The starting design was a 79-residue minibinder set against an HpcH/HpaI aldolase/citrate lyase domain-containing protein from an Actinomycetes bacterium. Its effects on binding, like the structures described here, were computed and would need confirming by experiment.

Target sequence: MGVLTPITVFGLIESSTAVVALINDSQIPSRVSRLALGMADLLHDLGVQTNTPGIFQDLAMASLVLASAVNTLSPPIASPHFTLRDSEGLRVSALRARSMGFGGQLCIHPEQIPVIKECFAVNADDQSWAQKVISHWNDLDNNKKGAIVVDGELVDEAMIKRARAILKLLA

Starting design: MREELLEELREVLSEIFEELEDRKKLRVNVGPIENPGTVYVSDESVEIDRPISEEDIEELADLIEEMDEDGNPVLIIVL

Folding the sequences together gives this model.
Amino acid sequence: MGVLTPITVFGLIESSTAVVALINDSQIPSRVSRLALGMADLLHDLGVQTNTPGIFQDLAMASLVLASAVNTLSPPIASPHFTLRDSEGLRVSALRARSMGFGGQLCIHPEQIPVIKECFAVNADDQSWAQKVISHWNDLDNNKKGAIVVDGELVDEAMIKRARAILKLLA
Amino acid sequence: MREELLEELREVLSEIFEELEDRKKLRVNVGPIENPGTVYVSDESVEIDRPISEEDIEELADLIEEMDEDGNPVLIIVL
């Protein structure tokens, strides 16, 4: 039990019309906080074979990521992996979506949830980088607030913000 | 409370219909979210016509209340 505050609303993109609307920077309803992709229905709408989509899958995915960034939405949610009892295929699709900027994935069966959560969790390299960056930033105190060098790479305020976001996920 | 949920659903759907002026129907799913961002999507959906009927709002509220025990429910609106 709990108090129901504002209902969370995702916008599902699953048609060619919806993808084109995103590309044309059409207005996303103000209540929508995240976009989600329905690839199967999209490819059916286009008449594209669903088992090996390439260019249209990537275009649709990129469109959601770009529209999410432009509209300051949370990262979008990727289309489900429709093969049950296929943890390896699910992991491949989840990690690919993560590498493209997605923040999660729809699932069609509860057994898929642990794999998806693992794939979108902060990995050890990201954790190590974020901890190192924040430690160096804190050592500078108020004397130097700008760009710093960590492990030979320039880290600016945008990267500090990213590092904080990573550590927030671990808390 | 149920009445607060019903009013929120009316407000959400009305605002979406206003912003999607040419749309006369919305297809809506409800699913529980599991952090960091997975949503289990069932086959069940509600088709909401303009004007919004109380029966459809009640149906969505029933789905949300069934899912509240398993996680935070999310409305998934087909754009």

The binder paired two strands with the target, backbone to backbone. Its fourth strand ran along target Thr8 to Leu12, and its second along target Gln105 to Cys107. Its first helix lay across target Ile7 and the loop from Pro29 to Arg31. Each trial mutated the binder and was compared with the parent sequence, the best design up to that point.

Trial 1 made p.Leu5Glu and p.Glu19Met in the first helix. Leu5 had grazed target Ile7, while Glu19 had rested on target Pro29 and hydrogen-bonded to Ser30. Following these mutations, the binder was predicted to bind far less tightly. Met19 kept the packing without the hydrogen bonds, Glu5 made little contact, and binder Glu8 lost its salt bridge to target Arg31. These changes did not readily explain so large a drop.

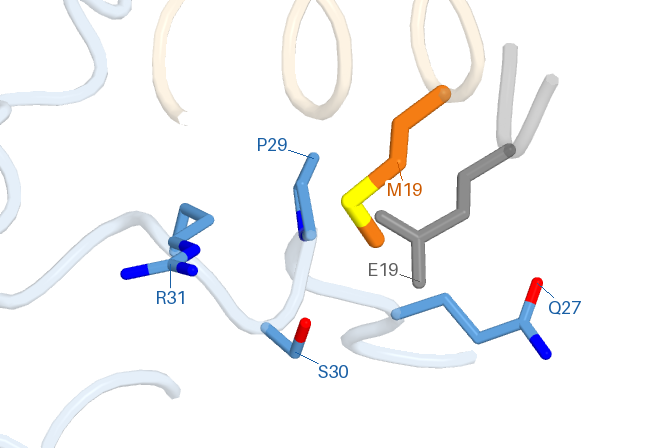
Position 19 in p.Glu19Met is shown near target Pro29 and Ser30, with the old side chain gray, the new one orange and target residues blue. Only one of the repeated predictions is pictured each time, with dashes for its possible hydrogen bonds; only those that persist from model to model count as bonds in the text.

Trial 2 combined p.Glu34Lys and p.Gly37Ser. Glu34 had touched target Ile113 and formed a salt bridge with Lys117; Gly37 had made a backbone hydrogen bond with target Gln105. With the binder carrying both, predicted affinity held about steady. Lys34 lost the bridge, while Ser37 kept the backbone bond and touched target Phe120, suggesting room for a small side chain.

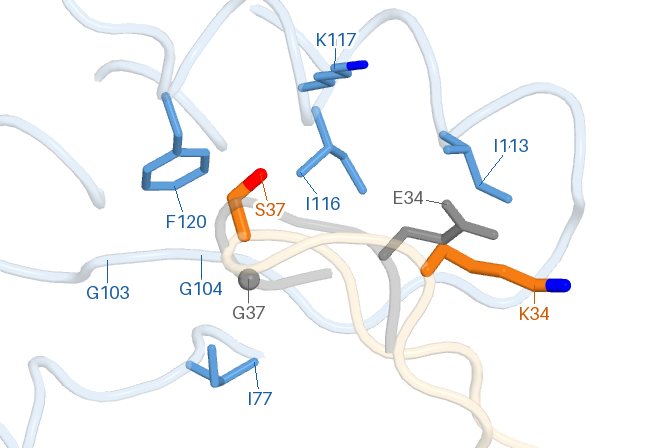
The mutations p.Gly37Ser and p.Glu34Lys are shown with target Ile113, Lys117 and Phe120.

Trial 3 introduced p.Leu9Pro and p.Ile77Met. Leu9 had leaned on target Ile7, and Ile77 had paired with the backbone of target Phe10 and Leu12. When the binder took these on, the modelled result was a large loss of binding. Both sets of contacts survived, and Met77 added target Val9 and Pro29. Proline lacks the amide hydrogen a helix needs, so Pro9 may have strained the first helix, although Met77 could also have contributed.

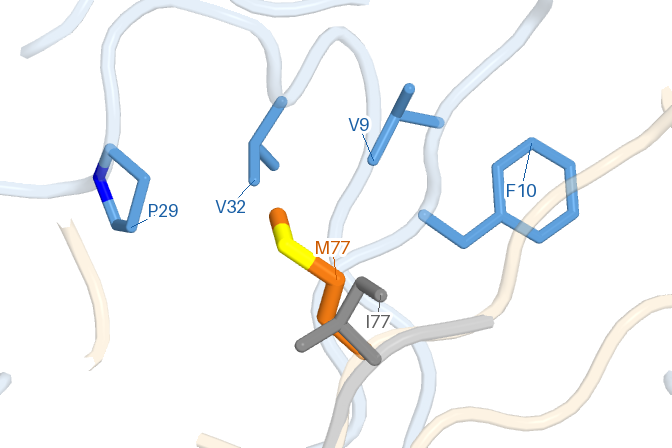
The mutation p.Ile77Met is shown with target Val9, Phe10 and Pro29.

Trial 4 tested p.Val12Ile and p.Val78Ser. Val12 had touched target Arg31, and Val78 target Leu12 and Glu14. This variant's computed affinity was roughly maintained. The longer Ile12 also reached target Ile7 and Val9, while Ser78 traded its packing for a hydrogen bond to target Glu14, plausibly an even exchange.

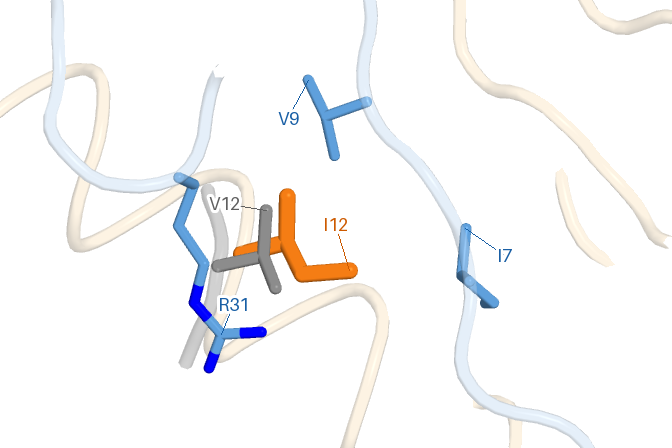
The mutation p.Val12Ile is shown with target Ile7, Val9 and Arg31.

Trial 5 paired p.Glu19Ser, at the residue bonded to target Ser30, with p.Arg27Lys, at a salt bridge to target Glu14. The takeaway was that predicted binding stayed about level. Ser19 touched only target Pro29, and Lys27 hardly reached Glu14, so neither polar link appeared essential.

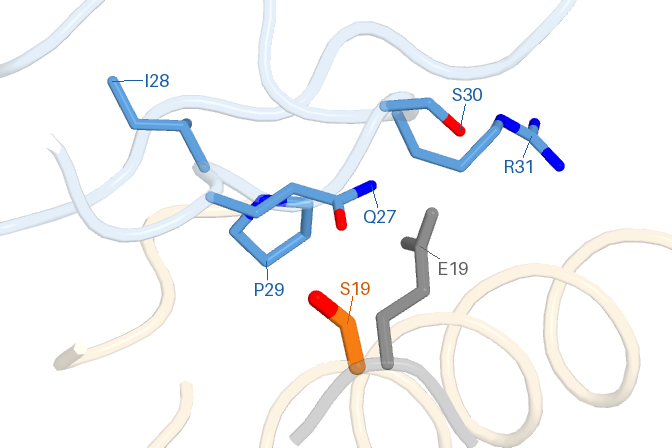
The mutation p.Glu19Ser is shown with target Pro29, Ser30 and Arg31.

Trial 6 tried p.Glu8Gln with p.Val12Ile. Both old residues had contacted target Arg31, and Glu8 had also hydrogen-bonded to the target Ile7 backbone. After these mutations, the binder was expected to bind about as tightly as the parent sequence. Neutral Gln8 gave up the salt bridge but kept the hydrogen bond and touched target Pro6. Ile12 again reached target Ile7 and Val9, perhaps compensating.

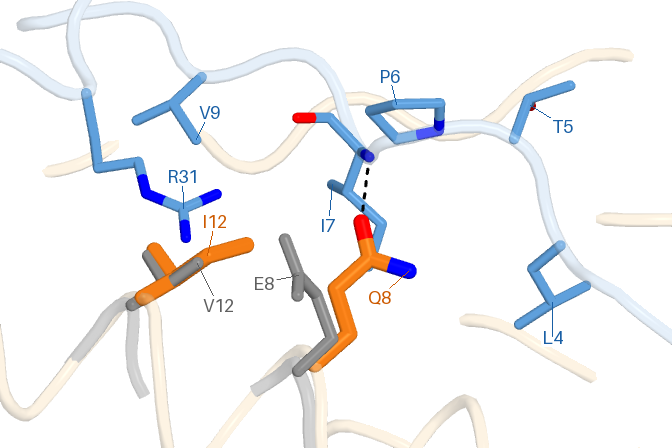
The mutations p.Glu8Gln and p.Val12Ile are shown with target Pro6, Ile7, Val9 and Arg31.

Trial 7 made p.Glu8Asp and p.Glu34Ile, changing the residues bridged to target Arg31 and Lys117, respectively. With both in place, modelled affinity hardly moved. Asp8 retained only packing on target Ile7, and Ile34 only on target Ile113. Both salt bridges seemed dispensable here, perhaps because water competes well for surface charges.

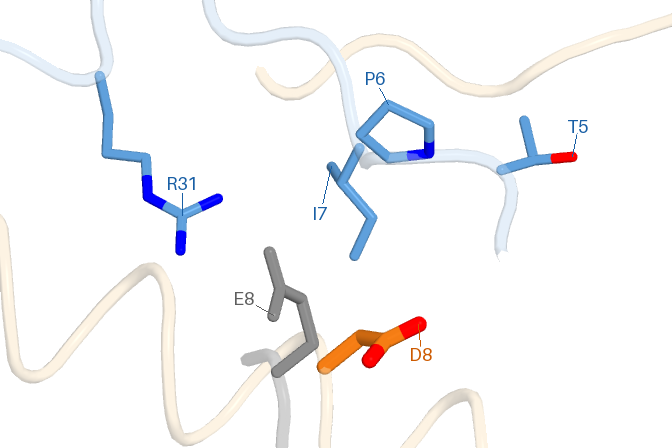
The mutation p.Glu8Asp is shown with target Ile7 and Arg31.

Trial 8 brought p.Asn35Asp and p.Val78Thr. Asn35 had only brushed target Lys117, while Val78 had lain against target Leu12 and Glu14. The computed result was essentially no change in binding. Asp35 remained peripheral, probably too loosely placed for its charge to matter, and Thr78, shaped much like valine, still touched target Glu14.

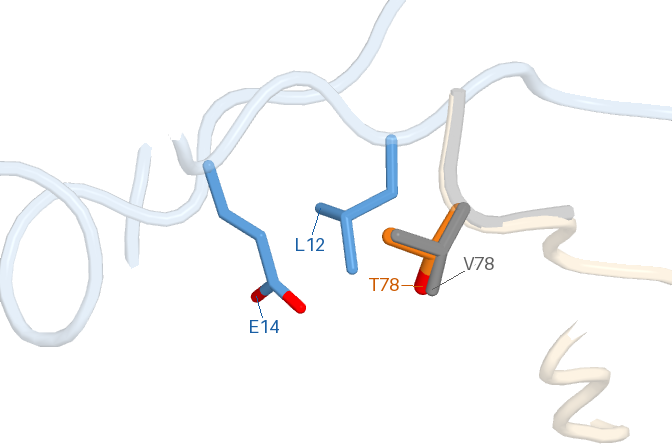
The mutation p.Val78Thr is shown with target Leu12 and Glu14.

Trial 9 combined p.Glu8Asp, p.Glu19Arg and p.Val78Ser. The old residues had contacted target Ile7 and Arg31, Pro29 and Ser30, and Leu12 and Glu14, respectively. This variant's predicted affinity increased, and it became the parent sequence. Asp8 kept the hydrogen bond and salt bridge this time and touched target Pro6. Arg19 hydrogen-bonded to the target Ile28 backbone, and Ser78 to target Glu14. Asp8 and Ser78 had each appeared in neutral trials, hinting at Arg19 or the combination, but no mutation was isolated.

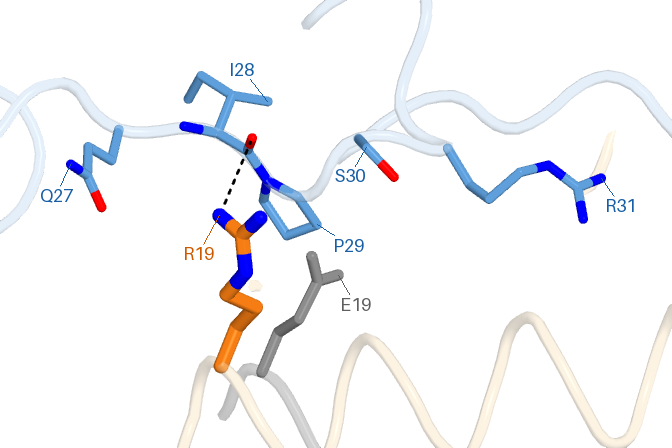
The mutation p.Glu19Arg is shown with target Ile28, Pro29 and Ser30.

Trial 10 applied p.Arg27Leu, p.Ser78Thr and p.Leu79Thr. In the new parent, Arg27 had bridged target Glu14 and Asp41, Ser78 had bonded to Glu14, and Leu79 had covered target Gly11 and Ile13 while pairing with Leu12. The takeaway was that predicted binding deteriorated. Thr78 hydrogen-bonded to the target Leu12 backbone, but Leu27 and Thr79 made no lasting contact. Losing both a charge facing two acids and the strand's hydrophobic end was the likely cost.

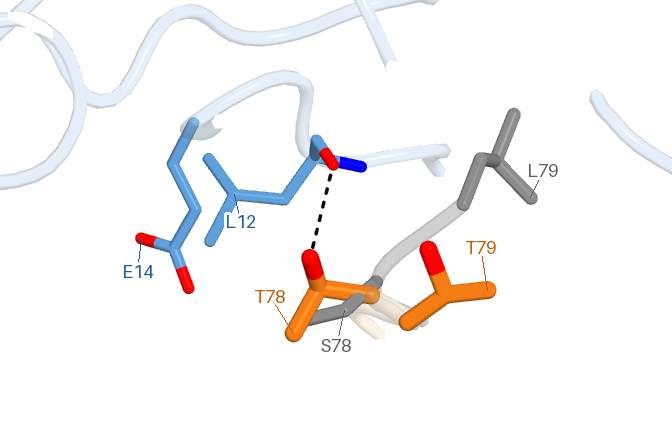
The mutations p.Leu79Thr and p.Ser78Thr are shown with target Leu12 and Glu14, the old binder laid onto the new pose.

Trial 11 made p.Asn35Gln, p.Pro73Ser and p.Ile77Met. Asn35 and Pro73 had scarcely met the target, while Ile77 had packed on target Val9 and paired with Phe10 and Leu12. Following these mutations, the binder was predicted to bind less tightly. Contacts at those positions changed little, though binder Leu5 and Ile64 lost target Thr5 and Val3. Methionine favors strands less than isoleucine does, which might explain its presence in two weakened variants.

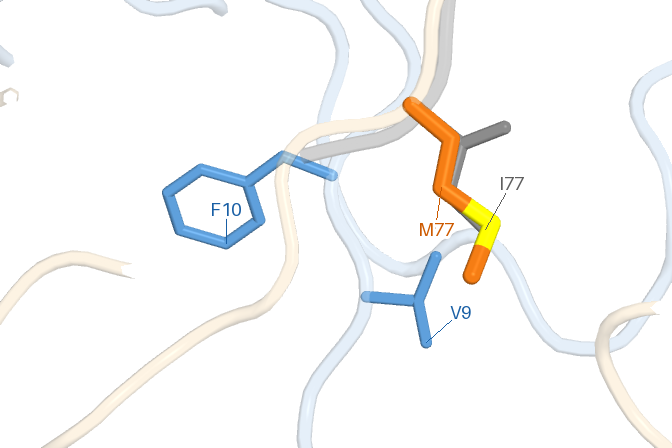
The mutation p.Ile77Met is shown with target Val9 and Phe10.

Trial 12 placed p.Thr38Val and p.Tyr40Leu on the second strand. Thr38 had rested on target Ile113 and Ile116, and Tyr40 on target Cys107 through Pro110. With the binder carrying both, computed affinity rose, making this the parent sequence. Val38 added contact with target Lys117, and Leu40 kept all of the tyrosine's partners. Each mutation removed a hydroxyl, which probably suited this largely nonpolar patch, though their shares could not be separated.

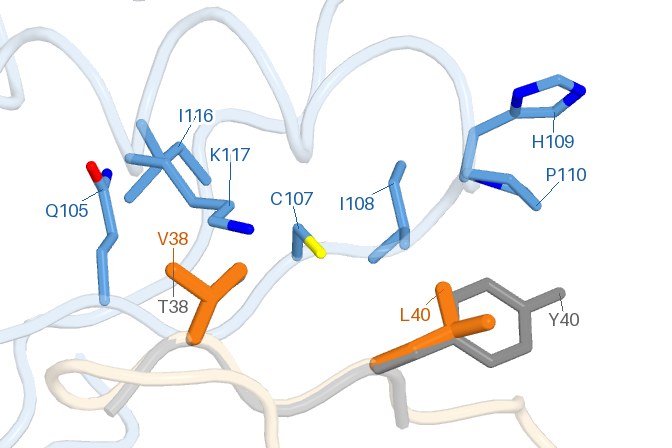
The mutations p.Tyr40Leu and p.Thr38Val are shown with target Cys107 through Pro110, Ile116 and Lys117.

Trial 13 introduced p.Ile16Arg and p.Val39Ile. Ile16 had sat on target Pro29, and Val39 on target Phe10 and Leu106, pairing with Gln105 and Cys107. The modelled result was a large loss of binding. Ile39 preserved those contacts, but Arg16 found no stable partner, and binder Glu15 lost its Pro29 contact and a Ser30 hydrogen bond. Replacing a hydrophobic contact with a charge probably loosened the helix from this target loop.

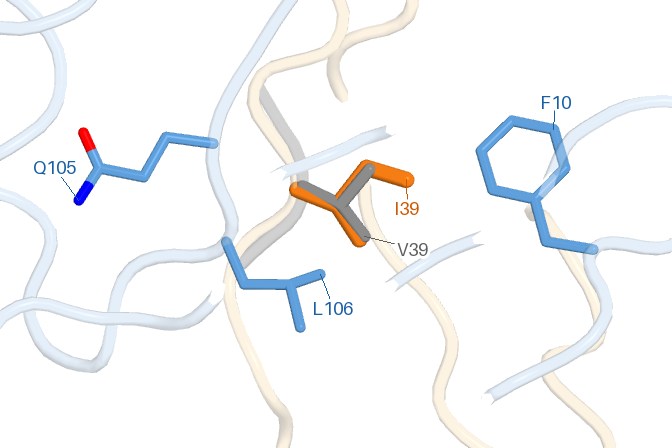
The mutation p.Val39Ile is shown with target Phe10, Gln105 and Leu106.

Trial 14 tested p.Arg27Lys, p.Gly37Ile and p.Ile77Val. The old residues had engaged target Glu14 and Asp41, the Gln105 backbone, and Val9 through its neighboring backbone pairing at Phe10 and Leu12, respectively. This variant's predicted affinity decreased sharply. Lys27 kept only the Asp41 bridge, and Val77 lost Val9. Ile37 pressed against target Gly104 and Phe120, displacing binder Pro36 from the latter, so crowding was a plausible contributor.

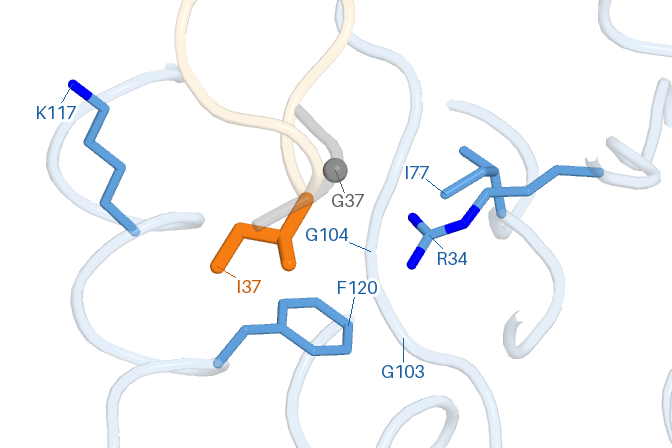
The mutation p.Gly37Ile is shown with target Gly103, Gly104 and Phe120.

Trial 15 paired p.Arg19Asp with p.Gly37Asn. Arg19 had rested on target Pro29, and Gly37 had bonded to target Gln105. The takeaway was that expected binding deteriorated. Asp19 gained hydrogen bonds to target Ser30, and Asn37 to target Arg34 and Gly103, while binder Leu5 and Asp8 lost target Thr5. The extra bonds may not have repaid the cost of fitting asparagine into a tight site or of losing Arg19.

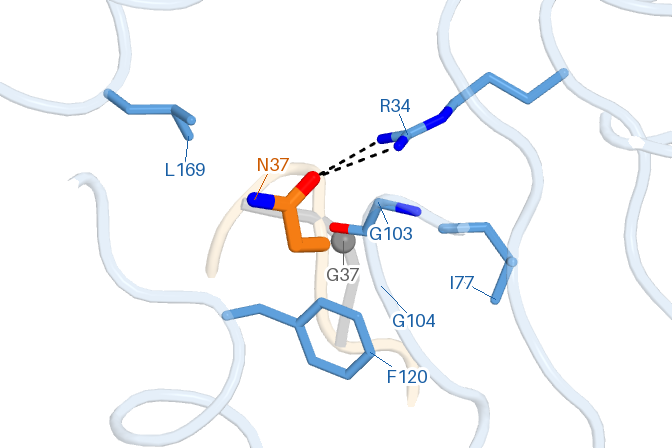
The mutation p.Gly37Asn is shown with target Arg34, Gly103 and Phe120.

Trial 16 made p.Asp8Glu and p.Glu34Ile. Asp8 had contacted target Thr5 through Ile7 and Arg31, and Glu34 had bridged target Lys117. After these mutations, the binder was predicted to bind less tightly. Glu8 kept its polar bonds but lost Thr5, and Ile34 exchanged the bridge for packing on target Ile113. Since Ile34 had been tolerated alongside Asp8, the shorter acid may have fitted better, although the parent had since changed.

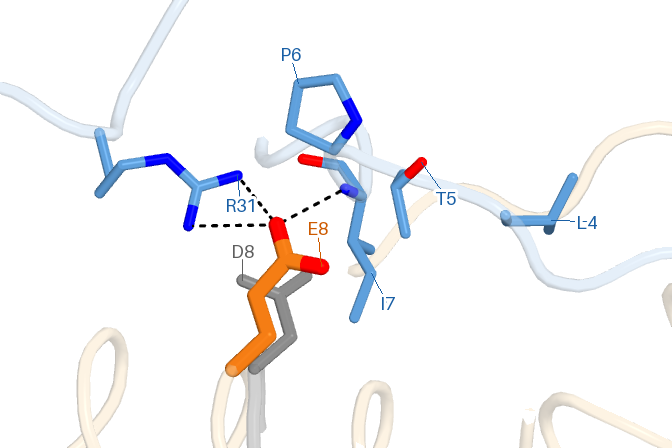
The mutation p.Asp8Glu is shown with target Thr5, Pro6, Ile7 and Arg31.

Trial 17 combined p.Ile33Phe and p.Leu79Ile. Ile33 had touched target Phe10, and Leu79 target Gly11 through Ile13. With both in place, modelled affinity held about steady. The replacements kept the same partners, suggesting that these sites accepted more than one hydrophobic shape.

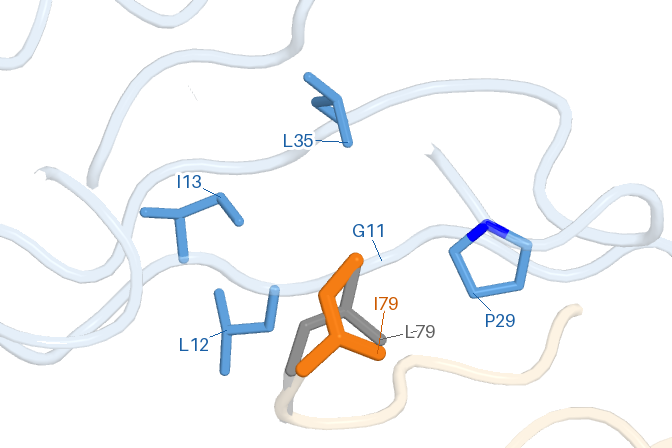
The mutation p.Leu79Ile is shown with target Gly11, Leu12 and Ile13.

The best design was therefore that of trial 12, carrying p.Glu8Asp, p.Glu19Arg, p.Thr38Val, p.Tyr40Leu and p.Val78Ser. It was predicted to bind better than the starting design, with a confidently modelled interface.

Final design: MREELLEDLREVLSEIFERLEDRKKLRVNVGPIENPGVVLVSDESVEIDRPISEEDIEELADLIEEMDEDGNPVLIISL

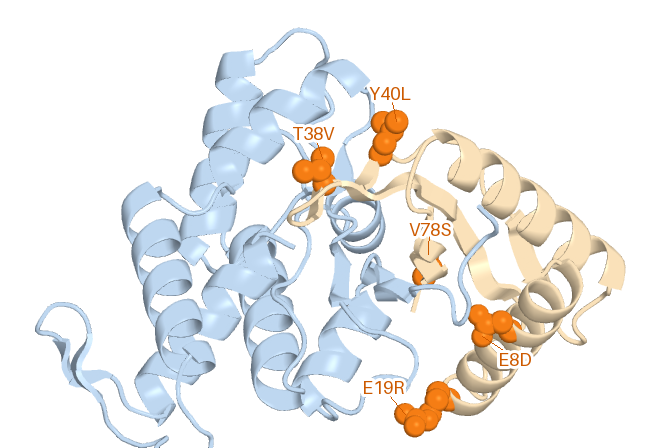
The whole final complex is shown with the target pale blue, the binder pale orange and side chains that differ from the start as orange spheres.

For this target, the predictions favored two paired strands, binder positions 37 to 41 and 75 to 79, backed by hydrophobic side chains. That meant valine at 38, leucine at 40, isoleucine at 77 and leucine or isoleucine at 79, with glycine or serine at 37. On the first helix they favored hydrophobic residues at 12 and 16, with Asp8 and Arg19 as part of the best combination. Near target Glu14, they favored a positive charge at 27 and accepted serine at 78. Changes to avoid, each seen only alongside other mutations, included proline within the helix, a charge at 5 or 16, larger residues at 37, methionine at 77 and a polar residue at 79.